Student: An arginine, the second of an adjacent pair, sits on a strand near the C-terminus of our target, UPF0250 protein SO_1163 from Gammaproteobacteria. What suits the surface around it?

The target is: MLNTKFDELMEFPCAFPFKVVGDAHETLTDRVVAVVQKHAPGDYSPTVKASSKGSYYSVTIRVTVTSKDHIETLYTELANIEGVRRVL

The starting nanobody is: QVQLQESGGGLVQAGGSLRLSCAASGTSFIILEEGWYRQAPGKERELVASINIVGGPDYADSVKGRFTISRDNAKNTVYLQMNSLKPEDTAVYYCAVYVLHRSRGFAEYEYWGQGTQVTVSS

This is the structural model for those sequences.
């Protein structure tokens, strides 16, 4: 169970840049946005960068997080996306 | 900032075991990911094992089934249990962490330990 010190690190609400690194797949960005929309409905313009060898995509998405529980939920659900290797 | 202290390296016979430890210290950070990397002479540094913020481990194929990464959150310490060691595991092992800092616009930063030598004799 995720239990962090995010509430000691930041004040809420806060615009937070999640970086999701996963296997290069055409649906990765859409799956990231779907998770974010479930927990923070809004308009998103994520950016995507490929790794130097093209094996991974890095999706950056800025999300307004409203509490410690909110940011922890996002980390947990983003990490559960199939093919995701890192959430930074 | 964040300081990392590695320990547990040394000389061991093939087939033996070692346990590496990496203790993180410092203030005002959240650890997003922690891992162990190794570098043998004349080779590039490679990932050995990592553990993400939700506790999910990832391993290099060459160590799967032999090495186990684990974390003690109370001690801010990550461990690498290395079993069935082979001469090809000989390398300097580095602890690395990705952390989030409040004072830097929540940018992630990568910190590295000084390295600990692991030597596996045949």
């Amino acid at each position: 169970m995720l239990n962090t010190k995010f509430d000691e690190l930041m004040e809420f609400p806060c615009a937070f840049p999640f970086k999701v690194v996963g296997d290069a797949h055409e649906t990765l960005t859409d799956r990231v946005v779907a998770v974010v929309q479930k927990h923070a409905p809004g308009d998103y313009s994520p950016t995507v960068k490929a790794s130097s060898k093209g094996s991974y995509y890095s999706v950056t998405i800025r999300v307004t997080v409203t509490s410690k529980d909110h940011i922890e939920t996002l980390y947990t659900e983003l990490a559960n996306i199939e093919g995701v290797r890192r959430v930074l | 900032q964040v300081q990392l202290q590695e320990s547990g390296g040394g000389l061991v016979q093939a087939g033996g075991s070692l346990r590496l430890s990496c203790a993180a210290s410092g203030t005002s950070f959240i650890i997003l990911e922690e891992g162990w990397y190794r570098q043998a002479p004349g080779k590039e540094r490679e990932l050995v094992a990592s553990i993400n913020i939700v506790g999910g481990p990832d391993y290099a194929d060459s160590v799967k089934g032999r090495f186990t990464i684990s974390r003690d959150n109370a001690k801010n310490t990550v461990y690498l249990q290395m079993n069935s060691l082979k001469p090809e595991d000989t390398a300097v092992y580095y602890c690395a962490v990705y952390v989030l800092h409040r004072s830097r616009g929540f940018a992630e930063y990568e910190y590295w330990g000084q390295g600990t030598q692991v030597t596996v004799s045949s």

Tutor: We can compare each new design with the best so far, the working design, numbering residues sequentially along each chain. Every structure and every effect on binding here is computed, not measured.

Student: What does p.Val54Leu/p.Gly56Met do in the binder's CDR2?

Tutor: The predicted effect is positive, and this becomes the working design. Val54 lay against target Ala79. In a shifted pose, Leu54 reaches target Leu2, Glu72 and Tyr75, while Met56 takes over Ala79, where glycine had no steady contact. The larger hydrophobic side chains probably cover the helix better, though their contributions can't be separated.

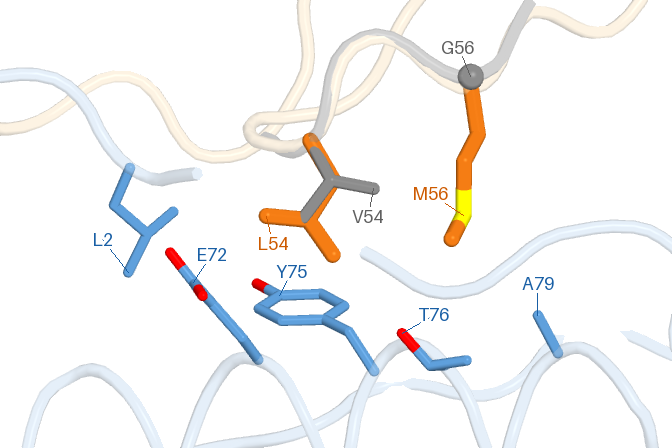
The p.Val54Leu/p.Gly56Met site near target Leu2, Glu72, Tyr75 and Ala79, with the old binder overlaid on the new pose, old side chains gray, new ones orange and target residues blue. In every panel, a dashed line is a polar contact in that particular model; a bond that most other predictions lack is treated as absent in the text.

Student: And p.Asn52Asp, in the same loop?

Tutor: It comes out far behind in the prediction. Binder Asn52 hydrogen-bonds to the backbone of target Val87, whereas aspartate finds no lasting partner and the pose moves. A likely reason is that the amide can donate a hydrogen bond and the carboxylate cannot.

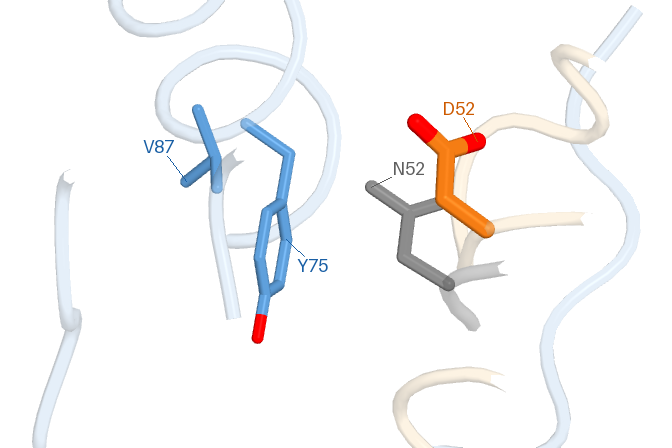
The mutation p.Asn52Asp beside target Tyr75 and Val87.

Student: What about p.Glu33Asp in CDR1?

Tutor: This design is expected to be a stronger binder, so Asp33 is kept. Both acids form a salt bridge with target Arg86 and touch Leu88. The shorter one may hold its charge in place with less flexibility, but the contacts hardly distinguish them.

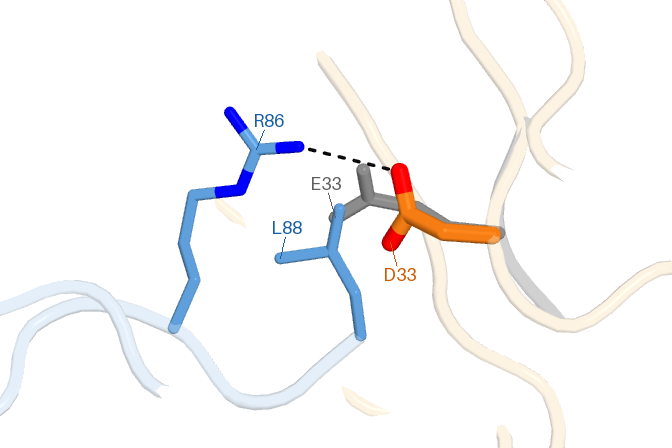
The mutation p.Glu33Asp with target Arg86 and Leu88.

Student: How does p.Asp58Tyr/p.Tyr98Lys fare?

Tutor: Its predicted effect is negative, and it is dropped. In CDR2, Tyr58 rests against target Arg85 and Arg86 but gives up aspartate's salt bridge to Arg85. In CDR3, Tyr98 lay against target Lys19 and Leu88; lysine loses that packing and brings a positive charge near Lys19. Either change could be responsible.

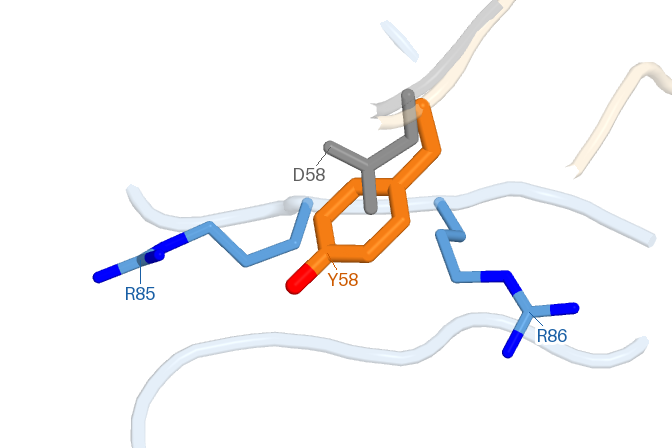
The mutation p.Asp58Tyr with target Arg85 and Arg86.

Student: What happens with p.Ile30Thr/p.Asp33Ile/p.Arg102Asn?

Tutor: The prediction puts it far behind the working design. In CDR1, Thr30 loses isoleucine's hydrophobic contacts with target Phe6, Leu9 and Met10, and Ile33 cannot pair with target Arg86. In CDR3, Asn102 loses arginine's hold on target Leu9 and Glu11. With three losses together, the blame can't be assigned from this design.

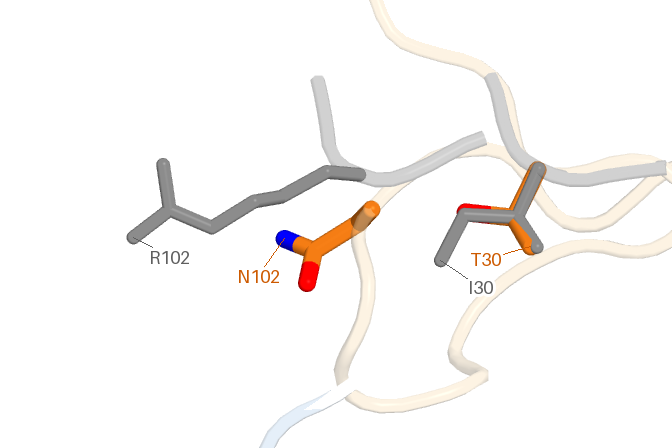
The mutations p.Ile30Thr/p.Arg102Asn, with the old binder overlaid on the new pose and no target residue close enough to draw.

Student: And p.Phe29Arg/p.Asp58Leu/p.Phe106Tyr, one in each CDR?

Tutor: It comes out about level in the prediction, so the working design stays. Binder position 29 had little contact to lose. Leu58 trades the salt bridge with target Arg85 for packing. Tyr106 keeps target Met10, adds Cys14 and hydrogen-bonds to the Glu11 backbone, but the bond to Arg62 goes. Gains and losses may cancel.

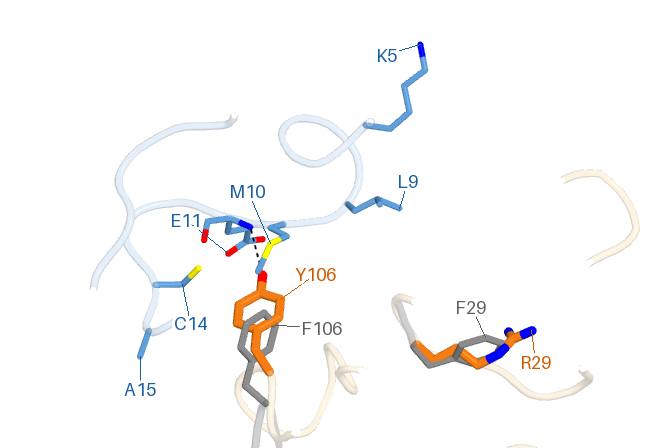
The mutations p.Phe29Arg/p.Phe106Tyr near target Leu9, Met10, Glu11 and Cys14.

Student: What does p.Asp33Ile do alone?

Tutor: A much weaker binder is expected, and Asp33 stays. Isoleucine still touches target Leu88 but offers Arg86 no countercharge. Even though binder Asp58 now pairs with that arginine, the design suffers, which suggests the acid is needed at position 33 specifically.

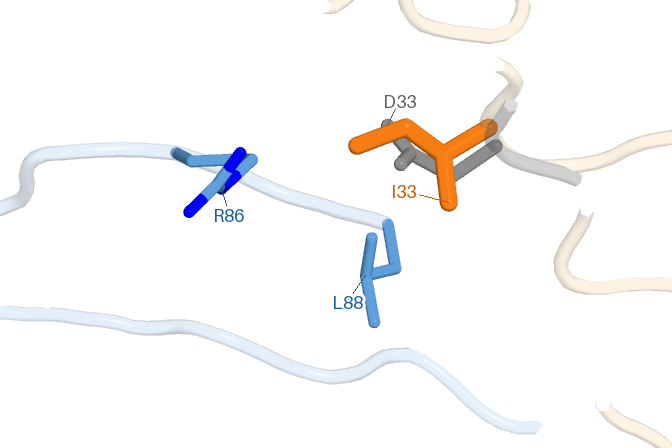
The mutation p.Asp33Ile beside target Arg86 and Leu88.

Student: How about p.Asp58Tyr/p.Arg102Pro/p.Phe106Asn?

Tutor: It comes out ahead in the prediction, and all three carry forward. Tyr58 again lies along target Arg85 and Arg86. Pro102 still touches target Leu9, without arginine's hydrogen bond or salt bridge. Asn106 exchanges packing on target Met10 for a hydrogen bond to the Ala15 backbone, and binder Gly105 gains a backbone bond to target Arg62. CDR3 may simply sit better. Since Tyr58 is tolerated here, Lys98 looks the likelier cause of the earlier setback.

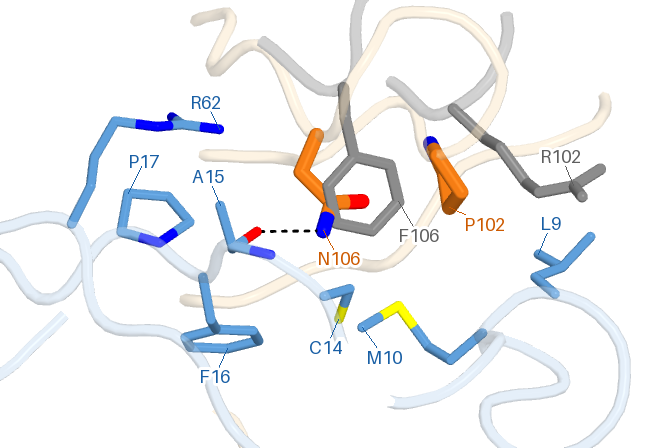
The mutations p.Arg102Pro/p.Phe106Asn near target Leu9, Met10, Ala15 and Arg62.

Student: What follows from p.Phe29Glu/p.Asp33Phe/p.Tyr58Asn?

Tutor: The predicted effect is strongly negative, so none is kept. Glu29 loses a glancing contact with target Leu9, and Asn58 swaps packing on target Arg85 for a bond to its backbone. Phe33 touches target Arg86 and Leu88 without a salt bridge. Given the isoleucine result, that missing charge is the main suspect.

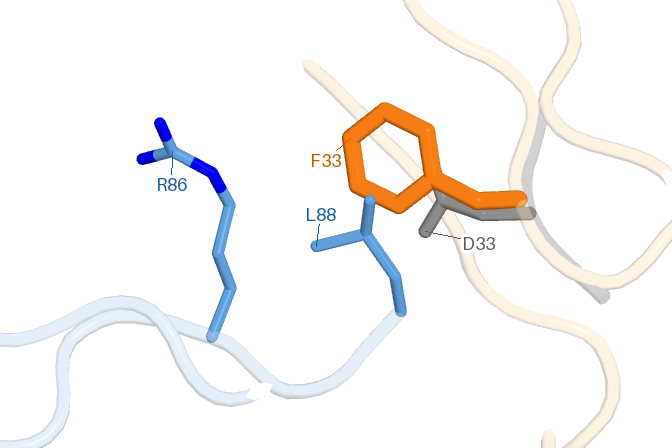
The mutation p.Asp33Phe with target Arg86 and Leu88.

Student: And p.Phe29Val/p.Glu34Met/p.Leu100Val?

Tutor: This is expected to bind more strongly and becomes the working design. In CDR1, Val29 only grazes target Leu9, as phenylalanine did, and Met34 loses a faint contact with target Leu2. In CDR3, Val100 keeps target Pro17 but leaves Phe16. Binder Leu32, Ile53 and Leu54 gain target Phe6, Thr4 and Met1 respectively, so the benefit may be indirect.

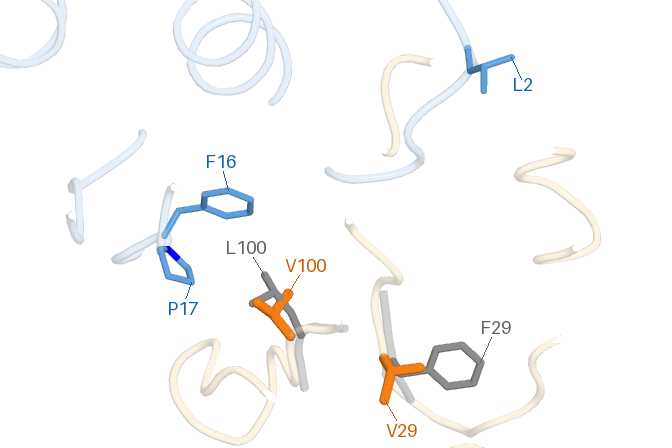
The mutations p.Phe29Val/p.Leu100Val with target Leu2, Phe16 and Pro17.

Student: What about p.Tyr109Ala/p.Glu110Asp, further along CDR3?

Tutor: The predicted effect is neutral, and the pair is left out. Neither position steadily touches the target before or after. Binder Glu108 loses its salt bridge to target Arg62 at no evident cost.

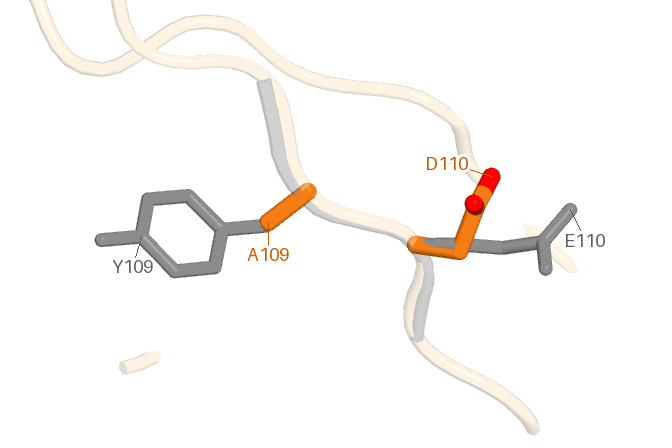
The mutations p.Tyr109Ala/p.Glu110Asp, with no target residue near enough to show.

Student: How does p.Tyr98Leu/p.Asn106Leu compare?

Tutor: It roughly ties in the prediction and isn't adopted. Leu98 keeps target Leu88 but leaves Lys19. Leu106 replaces hydrogen bonds to target Ala15 and Arg62 with packing against Met10, Cys14, Phe16 and Pro17. That patch seems to accept either polar or hydrophobic partners.

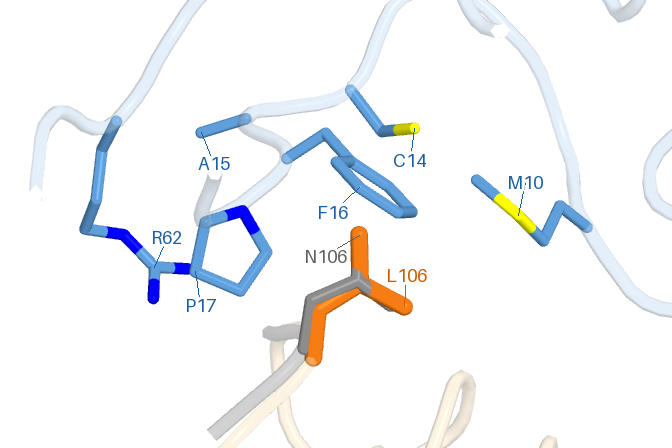
The mutation p.Asn106Leu among target Met10, Cys14, Phe16 and Pro17.

Student: And p.Asp33Glu/p.Tyr98Arg?

Tutor: It falls behind in the prediction, leaving the working design unchanged. Glu33 keeps the bridge to target Arg86 but reverses an earlier gain. Arg98 retains tyrosine's packing partners and adds hydrogen bonds to the backbone of target Pro17 and Leu88, yet puts a positive charge beside Lys19. Both mutations may contribute.

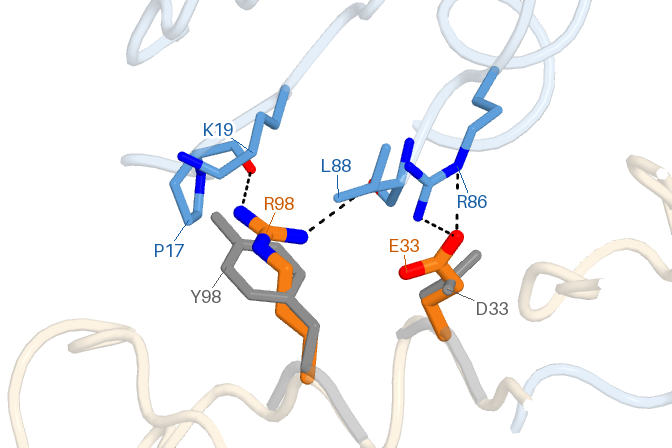
The mutations p.Asp33Glu/p.Tyr98Arg with target Pro17, Lys19, Arg86 and Leu88.

Student: What does p.Asn52Leu/p.Glu108Gly do?

Tutor: It is expected to be a far weaker binder and is set aside. Leu52 touches target Tyr75, Val87 and Leu88 but cannot make asparagine's bond to the Val87 backbone. Gly108 loses glutamate's contacts with target Pro17 and Arg62. The effects are entangled, but both replacements of Asn52 remove the same bond and accompany a large drop.

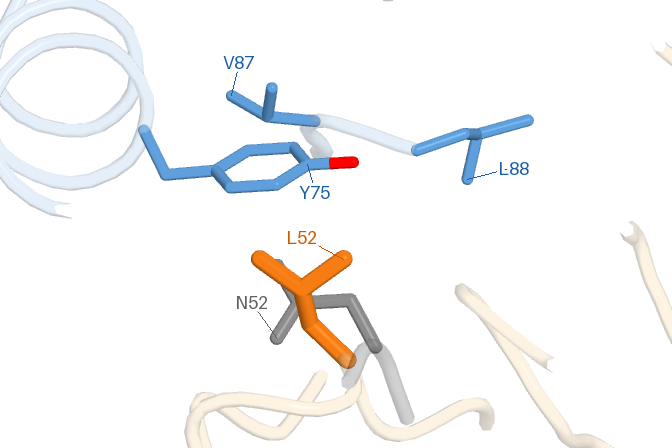
The mutation p.Asn52Leu beside target Tyr75, Val87 and Leu88.

Student: What about p.Ile30Ser/p.Leu32Val/p.Tyr98His?

Tutor: A large negative effect is predicted, so the working design stands. Binder Ile30 and Leu32 together covered target Phe6, Leu9, Met10 and Phe16, while their smaller replacements make no stable contact. His98 only brushes target Lys19 and Leu88, and the pose shifts. Lost hydrophobic packing is a plausible cause.

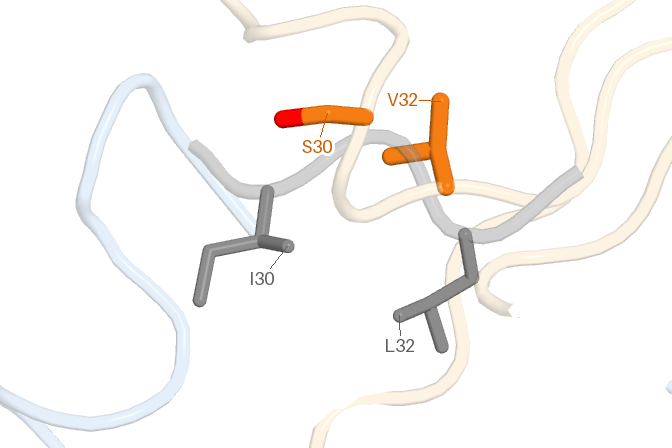
The mutations p.Ile30Ser/p.Leu32Val, with the old binder overlaid on the new pose and no target residue within drawing range.

Student: And p.Ile53Asn/p.Asn106Tyr?

Tutor: Predicted binding is about the same, and neither is retained. In CDR2, Asn53 keeps target Thr4 and Phe6 but loses Tyr75. Tyr106 trades the bond to target Ala15 for packing on Met10 and Cys14, again suggesting a permissive position.

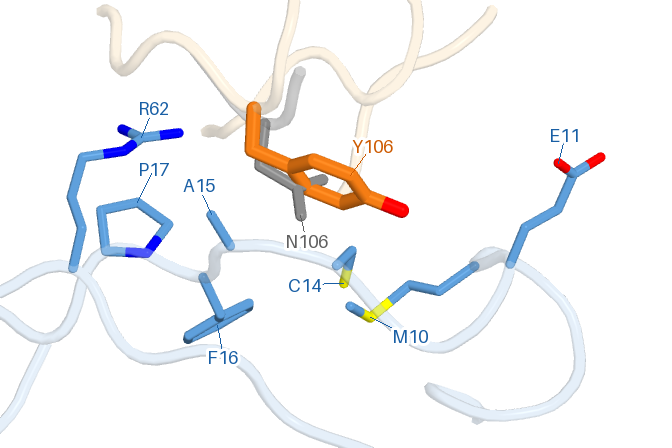
The mutation p.Asn106Tyr near target Met10, Cys14, Ala15 and Arg62.

Student: How does p.Ser28Gly/p.Ile31Val fare in CDR1?

Tutor: It comes out ahead in the prediction and is kept. Neither position has a steady target contact before or after, and a few contacts elsewhere disappear, including binder Ile30 with target Met10. The contacts don't explain this gain.

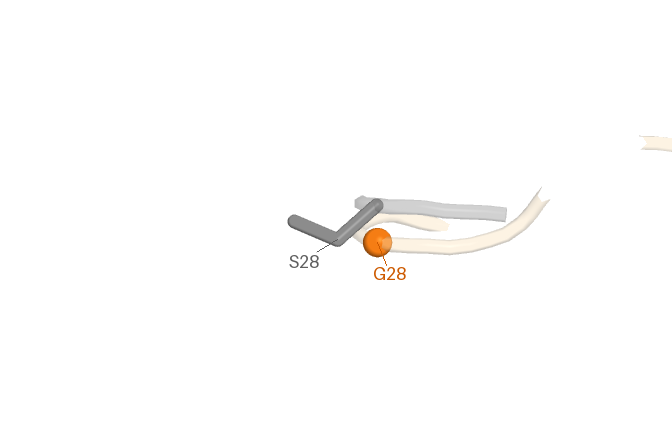
The mutation p.Ser28Gly, with no target residue close enough to appear.

Student: Which design is best overall?

Tutor: That one, which is expected to be a much stronger binder than the start and has a confidently predicted interface.

Its sequence is: QVQLQESGGGLVQAGGSLRLSCAASGTGVIVLDMGWYRQAPGKERELVASINILGMPYYADSVKGRFTISRDNAKNTVYLQMNSLKPEDTAVYYCAVYVVHPSRGNAEYEYWGQGTQVTVSS

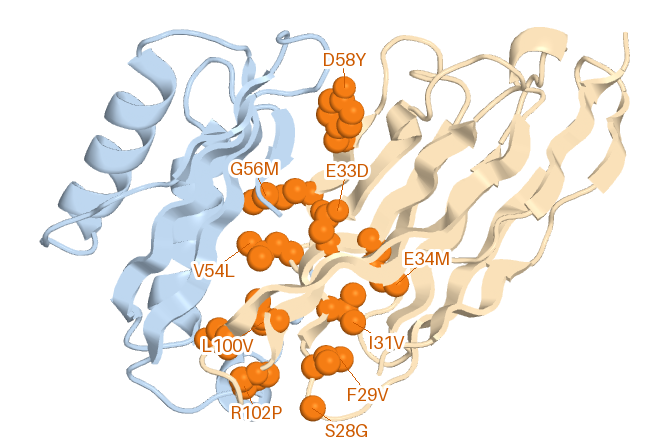
The whole final complex, with the target pale blue, the binder pale orange and side chains that differ from the start as orange spheres.

Student: So what does this target want from a binder?

Tutor: The predictions favor two polar anchors, each supported by single mutations: an acid at binder position 33, preferably aspartate, facing target Arg86, and asparagine at 52, bonding to the target's Val87 backbone.

Combined mutations give less direct support for the packing around them. They favor binder Ile30 and Leu32 against target Phe6, Leu9 and Phe16, binder Leu54 and Met56 along the target's N-terminus and the helix bearing Tyr75, and binder Tyr98 against target Lys19 and Leu88. Binder positions 58 and 106 appear to accept varied side chains.

The predictions argue against a hydrophobic residue at binder position 33, replacing Asn52, shrinking 30 and 32 together, or placing a positive charge at 98 beside target Lys19.